# Antibody Fv variants against a Bacillota Smr domain protein

Target, an Smr domain protein from Bacillota: MNRKGGMTMIRYVTAQQVEIDIHEMKREQAKKYLERFLSSANGNVREVTVIHGFSGGTVLRDMVQKGLKHHRIKAKLRSFNPGITILELN

Starting Fv, numbered sequentially along each chain: VH: QVQLVQSGAEVKKPGASVKVSCKASGYTFKYYTINWMRQAPGQGLEWMGWIALDSGLTTYADKFQGRVTFTLDTSISTAYMELSRLRSDDTAVYYCARGIPSLLLAVLHYWGQGTLVTVSS VL: DVVMTQSPLSLPVTLGQPASISCRSSQSLDEDDDYTNLHWYLQKPGQSPQLLIYLVSRRASGVPDRFSGSGSGTDFTLKISRVEAEDVGVYYCMQLQNYRATFGQGTKLEIK

The two are predicted to dock like this:
């Protein structure tokens, strides 16, 4: 699936690097959105930067870091910025 | 090309404050943090904290909490570190550093050239 | 905060011989489904530090394959299979956990 409701939540930085902004979504909606993206993503996509936020609560961050499972995810990286998580894909 | 260019060396008296600048050039990735480190003469690296470019959110190492402030001026792509109530043991080279997109966001890939701050009476 | 302890602090090495540097953390750096944020930097004399190894074992761009990193949990090692003159400097491990970093004390490598 490409976009939610006409909002631009996905940005292809390169063919291999994608940014997905979920910070305004509810937890279950965001989880399903990410799972659908991962299932349909082009095989060339290697890295997804998930922008989930931090200051308004940790529900989305915890879902991405702890709750999200998918066979395309090779590993998750927590950087210095608590508002993002990087998914490395197979 | 990405560069981090820091302000020049400073000499301060005990009790004063110092403000070091770190100007970034090249492209902008808004989710970087700018990290600050220091290194006293003949000593190891010390992490002081970071400021997030997207939000201005800061984190300070416990040792510096209450004496250090990080700020941004995004209009000139510059981060600042201000250290107050200086003591002679604050004499050090101060560095800014950041990562690059992808898996290297968790590392300090680009470093500034360092700014020597000397605190003496 | 997580304390990183390096050993040795001073490492004189004969040119062409192997070198090994240990880095130990005060708590496990392992995380479920995540990479371990343990990194190594080299500061050559008169220079700013430079990234050497990231995520325990990945060499940064331009780093020769005689450098390798390994470890898990609380124990990490940097190895140089054959020390060269350009390897002189101070080696630091760094961890990142809970969005906060700490460095080891540094290991000064010298040619004896």
């Amino acid at each position: 699936m490409n976009r939610k409701g006409g909002m631009t939540m996905i940005r292809y930085v390169t063919a291999q690097q994608v940014e997905i902004d979920i910070h305004e979504m509810k937890r279950e909606q965001a989880k399903k959105y990410l799972e659908r993206f991962l299932s349909s993503a082009n095989g060339n996509v290697r890295e997804v930067t998930v922008i989930h936020g931090f200051s308004g609560g940790t529900v989305l961050r915890d879902m991405v870091q702890k709750g999200l499972k998918h066979h395309r995810i090779k590993a998750k990286l927590r950087s210095f910025n608590p508002g993002i998580t990087i998914l490395e894909l197979n | 090309q990405v560069q981090l260019v820091q302000s020049g060396a400073e000499v301060k008296k005990p009790g004063a404050s110092v403000k070091v600048s770190c100007k970034a050039s090249g492209y902008t990735f808004k989710y970087y943090t700018i990290n600050w480190m220091r290194q006293a003469p003949g000593q190891g690296l010390e992490w002081m904290g970071w400021i997030a470019l997207d939000s201005g959110l800061t984190t300070y190492a416990d040792k510096f909490q209450g004496r250090v402030t990080f700020t941004l001026d995004t209009s000139i792509s510059t981060a600042y570190m201000e250290l107050s109530r200086l003591r002679s043991d604050d004499t050090a080279v101060y560095y800014c550093a950041r990562g690059i997109p992808s898996l290297l966001l968790a590392v300090l890939h680009y470093w500034g050239q360092g700014t020597l701050v000397t605190v003496s009476s | 905060d997580v304390v990183m302890t390096q050993s040795p602090l001073s490492l004189p090495v004969t040119l062409g011989q192997p070198a090994s540097i240990s880095c130990r953390s005060s708590q496990s750096l392992d995380e479920d489904d995540d990479y371990t944020n343990l990194h190594w930097y080299l500061q050559k004399p008169g220079q700013s530090p430079q990234l050497l190894i990231y995520l325990v074992s990945r060499r940064a761009s331009g780093v020769p394959d005689r450098f390798s990193g390994s470890g898990s949990g609380t124990d990490f090692t940097l190895k140089i299979s054959r020390v060269e003159a350009e390897d002189v400097g101070v080696y630091y491990c760094m961890q990142l956990q809970n969005y906060r970093a700490t460095f080891g004390q540094g290991t000064k490598l010298e040619i004896k």

All structures and changes in binding described here were computed, not measured.

## The CDR3 loops and light CDR1

In trial 1, light M94L was predicted to preserve affinity relative to the reference, meaning the best design so far and initially the starting Fv. Light Met94, in CDR3, only grazed target Phe80, and leucine made no lasting contact. There was apparently little to lose, and methionine was retained.

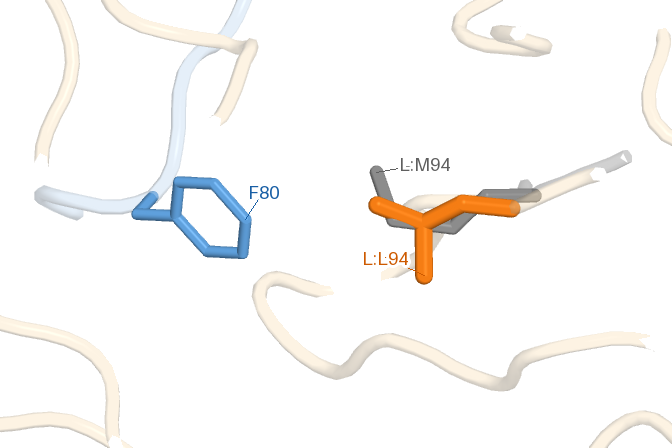
Light M94L beside target Phe80, with the old side chain in gray, the new one in orange and the target in blue. These views use one predicted model apiece and draw its polar contacts as dashes; only those that persist from model to model count as bonds in the text.

In trial 2, heavy S102G yielded a binder expected to grip the target far more firmly. Heavy Ser102, in CDR3, had hydrogen-bonded to target Glu47, whereas glycine lay lightly against the target's strand residues Gln17, Glu47, Thr49 and Ile86. New hydrogen bonds joined the heavy Pro101 backbone to target Gln17 and light Tyr99 to target Arg61. Glycine has no side chain and allows unusual backbone angles, so it may have let the loop settle against the strands. This variant became the reference.

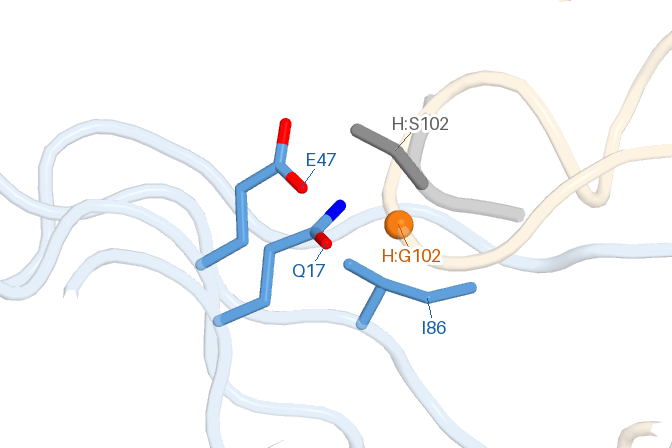
Heavy S102G with target Gln17, Glu47 and Ile86.

Light E31R, in trial 3, likely disfavored complex formation by a wide margin. Light Glu31, in CDR1, had formed a salt bridge with target Arg78, and the arginine found no stable partner. The binder shifted on the target, and light Tyr99 lost its hydrogen bond to target Arg61. Reversing the charge probably turned an attraction into a repulsion. The mutation was dropped.

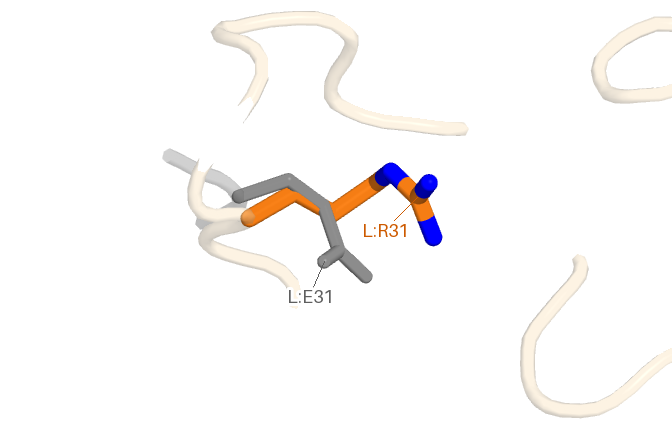
Light E31R, with the old binder laid onto the new pose and no target residue near enough to draw.

## Heavy CDR1 and target Glu19

Trial 4 compared heavy F29S with the reference, and the computed outcome was positive for binding. The ring of heavy Phe29 had rested against target Glu19, which serine only brushed. Elsewhere, heavy Pro101 came against target Val13, and light Tyr35 gained a backbone-to-backbone hydrogen bond with target Lys76. A small polar residue may be easier to accommodate beside a carboxylate than a bulky ring. The mutation was carried forward with heavy S102G.

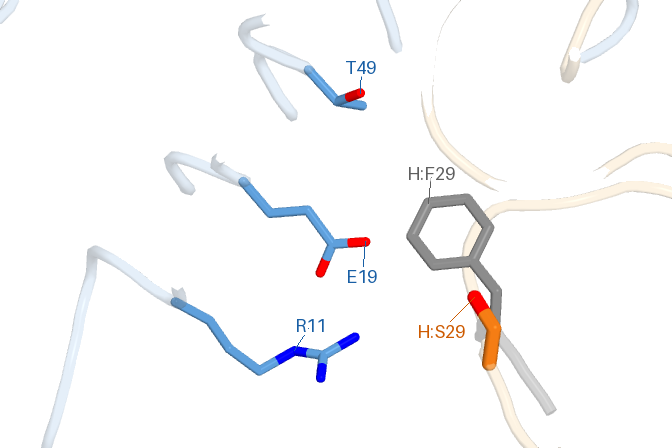
Heavy F29S with target Arg11, Glu19 and Thr49.

The binder carrying heavy Y31K, in trial 5, underperformed the reference in predicted binding. Heavy Tyr31 had lain against target Glu19 and Ile51 and made a backbone hydrogen bond to target Asn81. Lysine kept only the contact with target Glu19, adding a salt bridge there, but it also brought a positive charge close to target Arg11. The backbone bond between light Tyr35 and target Lys76 disappeared. The new ion pair seemingly could not repay the lost contacts and nearby repulsion, and tyrosine stayed.

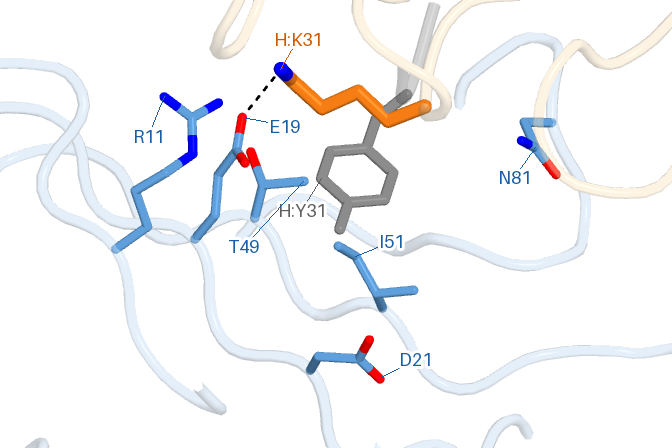
Heavy Y31K with target Arg11, Glu19, Asp21, Thr49, Ile51 and Asn81.

## Heavy CDR3 and the target strands

In trial 6, the heavy I100A variant showed better modelled binding. Neither isoleucine nor alanine held a contact with the target, so direct interactions did not explain the result. Heavy Tyr31 newly reached target Ile84, heavy Leu105 reached target Thr49, and light Asp34 reached target Ala75. In exchange, heavy Pro101 lost its hydrogen bond to target Gln17, heavy Leu103 left target Glu47, and light Asp34 lost its salt bridge with target Arg78. The smaller side chain may have altered how the loop sat. The reference now carried heavy F29S+I100A+S102G.

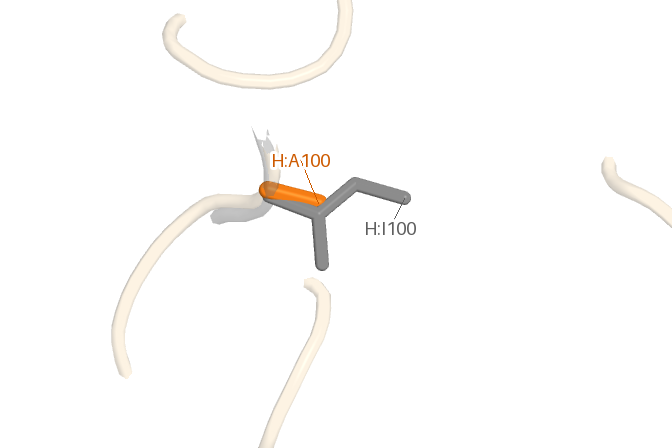
Heavy I100A, with no target residue close enough to draw.

In trial 7, heavy L105R was predicted to reduce affinity. Heavy Leu105 had nestled against target Thr49 and Ile86. Arginine kept both contacts, extended to target Ile84 and formed a salt bridge with target Glu19. Although other contacts formed elsewhere, light Asp34 and Tyr35 lost interactions with the target's Ala75–Lys76 segment. Placing a charged group on a largely nonpolar patch may have cost more than the salt bridge returned. Leucine was retained.

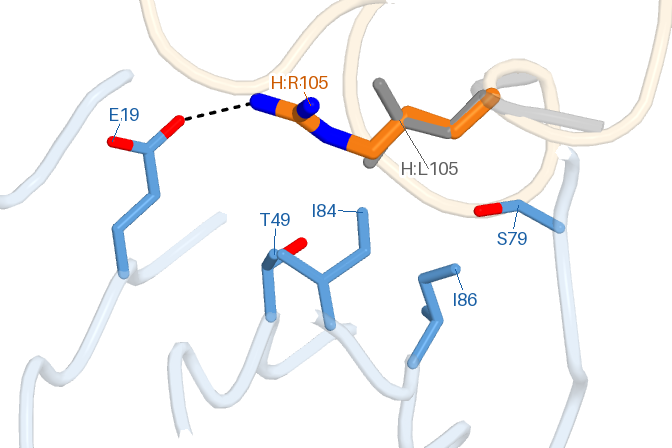
Heavy L105R with target Glu19, Thr49, Ser79, Ile84 and Ile86.

In trial 8, heavy P101A gave a binder expected to hold the target about as firmly as the reference did. Proline had leaned on target Val13, while alanine only skimmed target Val13, Gln17 and Glu47. Backbone hydrogen bonds appeared from heavy Thr28 to target Arg11 and from heavy Leu103 to target Glu47, but heavy Leu105 left target Thr49 and light Tyr35 left target Lys76. Gains and losses appeared to balance, and the reference stood.

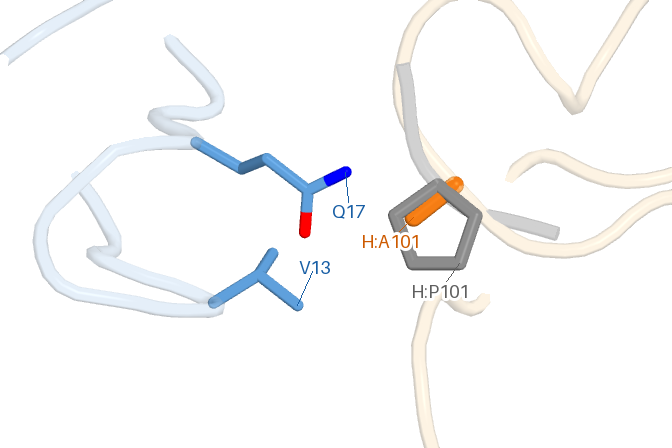
Heavy P101A with target Val13 and Gln17.

Heavy L103W, in trial 9, likely made complex formation much less favorable. Heavy Leu103 had sat against target Leu77 and Glu88, and tryptophan touched these as well as target Glu47. Light Tyr99 gained a hydrogen bond to target Gln65, but light Asp34 lost contact with target Ala75, as did light Tyr35 with target Lys76 and Leu77. The large indole may have crowded light CDR1 away from this strand. The mutation was not kept.

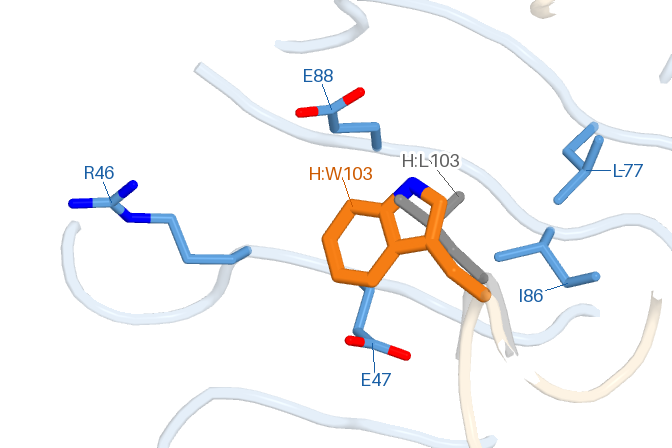
Heavy L103W with target Arg46, Glu47, Leu77, Ile86 and Glu88.

Trial 10 set heavy L103I against the reference, and the computed outcome was flat for binding. Isoleucine preserved the contacts with target Leu77 and Glu88 and added both packing and a backbone hydrogen bond with target Glu47. Heavy Pro101 also regained its bond to target Gln17. An aliphatic side chain of the same size seemed to fit equally well, with no clear benefit from the extra contacts. Leucine remained.

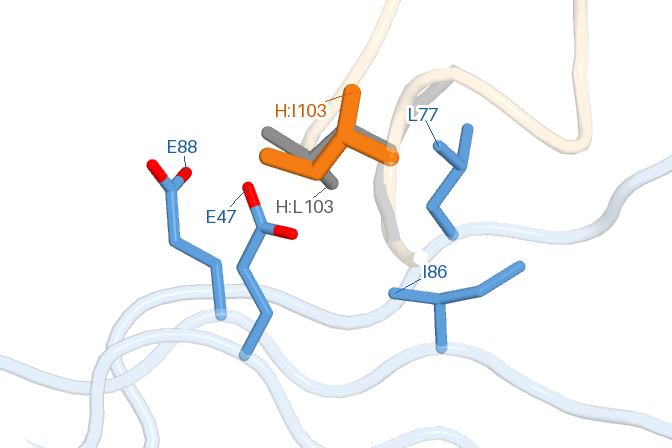
Heavy L103I with target Glu47, Leu77, Ile86 and Glu88.

With heavy G102Q, in trial 11, the binder fell far short of the reference in predicted binding. In place of glycine's light touch across the strands, glutamine made a backbone hydrogen bond to target Glu47, as did heavy Leu103. However, heavy Pro101 came away from target Val13, heavy Leu105 from target Thr49, and light Tyr35 from target Lys76. Serine and glutamine had both bonded to target Glu47 and both ranked far below glycine, suggesting that room or backbone freedom mattered more here. Glycine stayed.

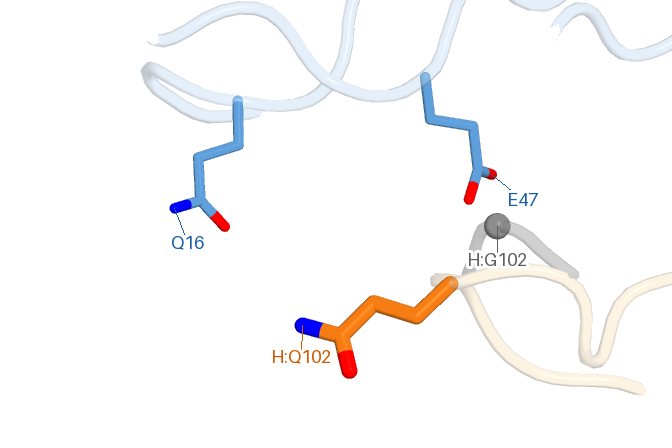
Heavy G102Q with target Gln16 and Glu47, the old binder laid onto the new pose.

## Around target Arg78, Glu19 and Phe54

In trial 12, the light D33G variant showed essentially unchanged modelled binding. Light Asp33, in CDR1, had lain against target Arg78 and formed a salt bridge with it, and glycine did neither. Neighbouring light Asp32 took up a salt bridge with the same arginine, which plausibly compensated. The reference was unchanged.

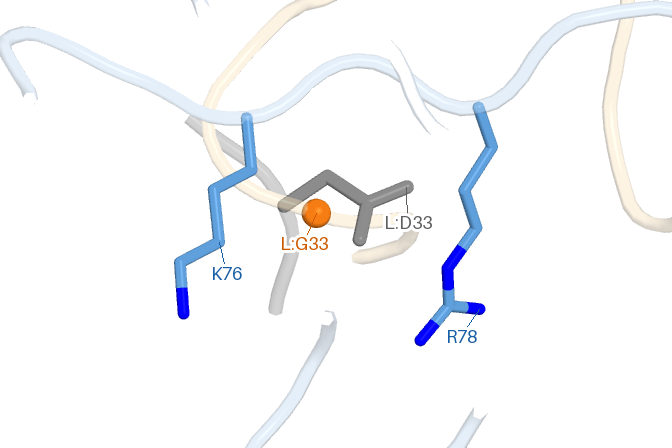
Light D33G with target Lys76 and Arg78.

In trial 13, heavy S29Y was predicted to lower affinity. Heavy Ser29 had made only glancing contact with target Arg11 and Glu19, whereas tyrosine pressed against that glutamate and hydrogen-bonded to it. Among other shifts, heavy Leu105 left target Thr49, and light Asp34 lost its hold on target Ala75 and Lys76, though light Asp33 gained a backbone bond to the latter. Both aromatic residues tried here ranked below serine, which pointed to bulk as the likely problem. Serine was kept.

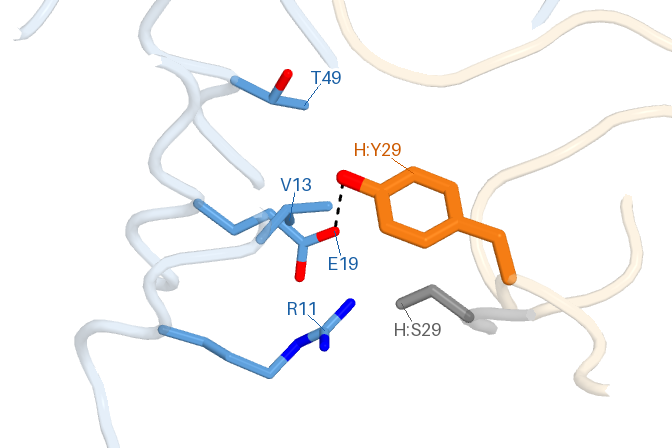
Heavy S29Y with target Arg11, Val13, Glu19 and Thr49.

In trial 14, heavy L57G produced a binder expected to grip about as firmly as the reference. Heavy Leu57, in CDR2, had rested on the target's loop residues Phe54 and Pro82. Glycine gave up both contacts and nothing replaced them, so this hydrophobic contact probably contributed little. The mutation was not carried forward.

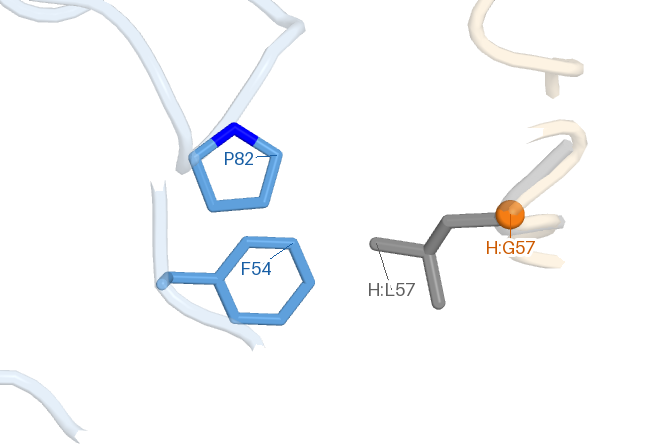
Heavy L57G with target Phe54 and Pro82.

## Heavy CDR3 near target Gln17, Phe80 and Leu77

Heavy P101S, in trial 15, likely left complex formation unaffected. Serine traded proline's contact with target Val13 for a hydrogen bond to target Gln17. Heavy Leu103 gained contacts with target Glu47 and Ile86, while heavy Leu105 and light Tyr35 lost the same contacts as in trial 8. The position seemed to accept proline, alanine and serine alike, and proline remained.

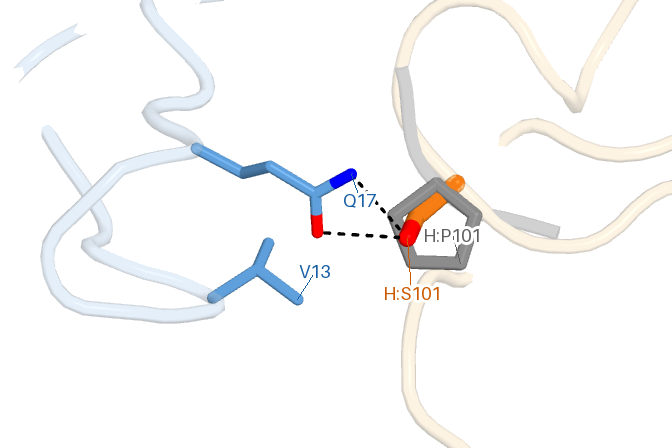
Heavy P101S with target Val13 and Gln17.

Trial 16 compared heavy V107T with the reference, and the computed effect on binding was neutral. Valine and the similarly shaped threonine each just brushed target Phe80, and heavy Leu103 gained contact with target Glu47. A hydroxyl probably mattered little at so marginal a contact. Valine was retained.

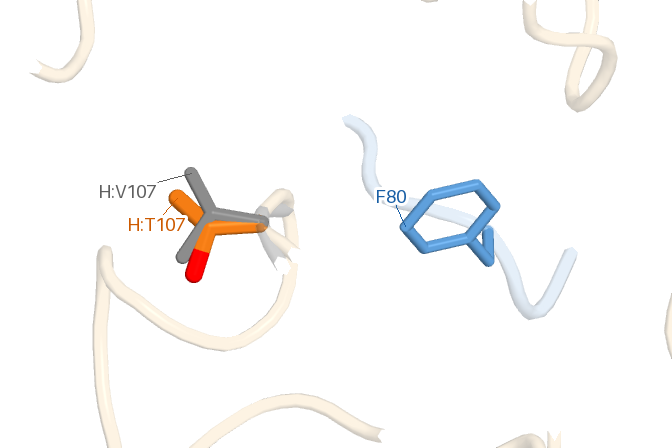
Heavy V107T with target Phe80.

The binder carrying heavy L103P, in trial 17, trailed the reference in predicted binding. Proline touched target Glu47 and Glu88 but gave up leucine's contact with target Leu77. Heavy Ala106 also came off target Leu77, and heavy Leu105 off target Thr49, although light Arg58 was no longer near the like charge of target Lys74. Proline was probably too short or too rigid for a site that accepted leucine and isoleucine, and it was dropped.

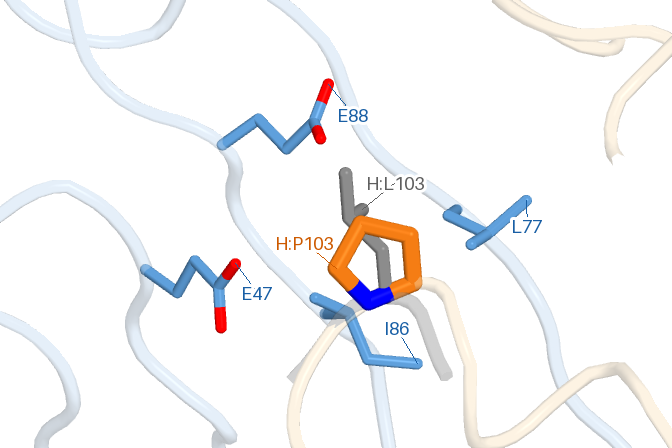
Heavy L103P with target Glu47, Leu77, Ile86 and Glu88.

## The whole interface

The best design was heavy F29S+I100A+S102G with the light chain unchanged. It was predicted to bind far better than the starting Fv, and its interface was modelled with confidence.

Its sequence: VH: QVQLVQSGAEVKKPGASVKVSCKASGYTSKYYTINWMRQAPGQGLEWMGWIALDSGLTTYADKFQGRVTFTLDTSISTAYMELSRLRSDDTAVYYCARGAPGLLLAVLHYWGQGTLVTVSS VL: DVVMTQSPLSLPVTLGQPASISCRSSQSLDEDDDYTNLHWYLQKPGQSPQLLIYLVSRRASGVPDRFSGSGSGTDFTLKISRVEAEDVGVYYCMQLQNYRATFGQGTKLEIK

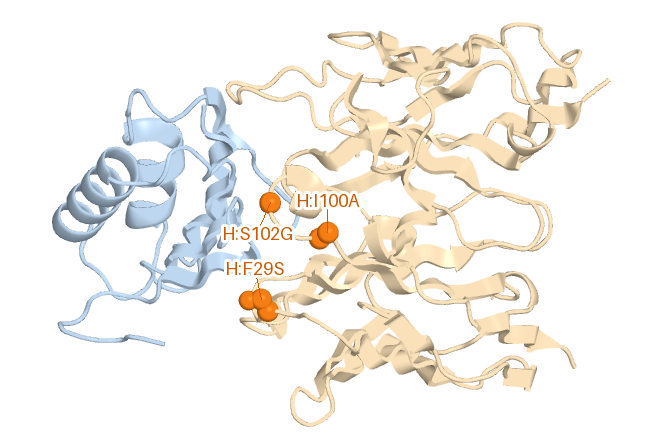
The final complex, with the target in pale blue, the binder in pale orange and the side chains that differ from the start as orange spheres.

In the modelled complex, the target loop from Ser79 to Pro82 was held by heavy Thr33, Asn35, Trp50, Asp54 and Leu108 and by light Leu96, Tyr99 and Ala101, mostly around target Phe80. Light Tyr35 lay along target Ala75 to Leu77 and, with light Arg58, engaged target Glu88. These binder positions were not varied, so their importance was inferred from contacts alone.

Among the tested positions, the predictions favored glycine at heavy 102, small residues at heavy 29 and 100, tyrosine at heavy 31, leucine or isoleucine at heavy 103, leucine at heavy 105, and an acidic residue at light 31 facing target Arg78. They tolerated the mutations tried at heavy 57, 101 and 107 and at light 33 and 94. They disfavored aromatic rings at heavy 29, serine or glutamine at heavy 102, tryptophan or proline at heavy 103, and positive charge at light 31, heavy 31 or heavy 105, even where it brought a new salt bridge.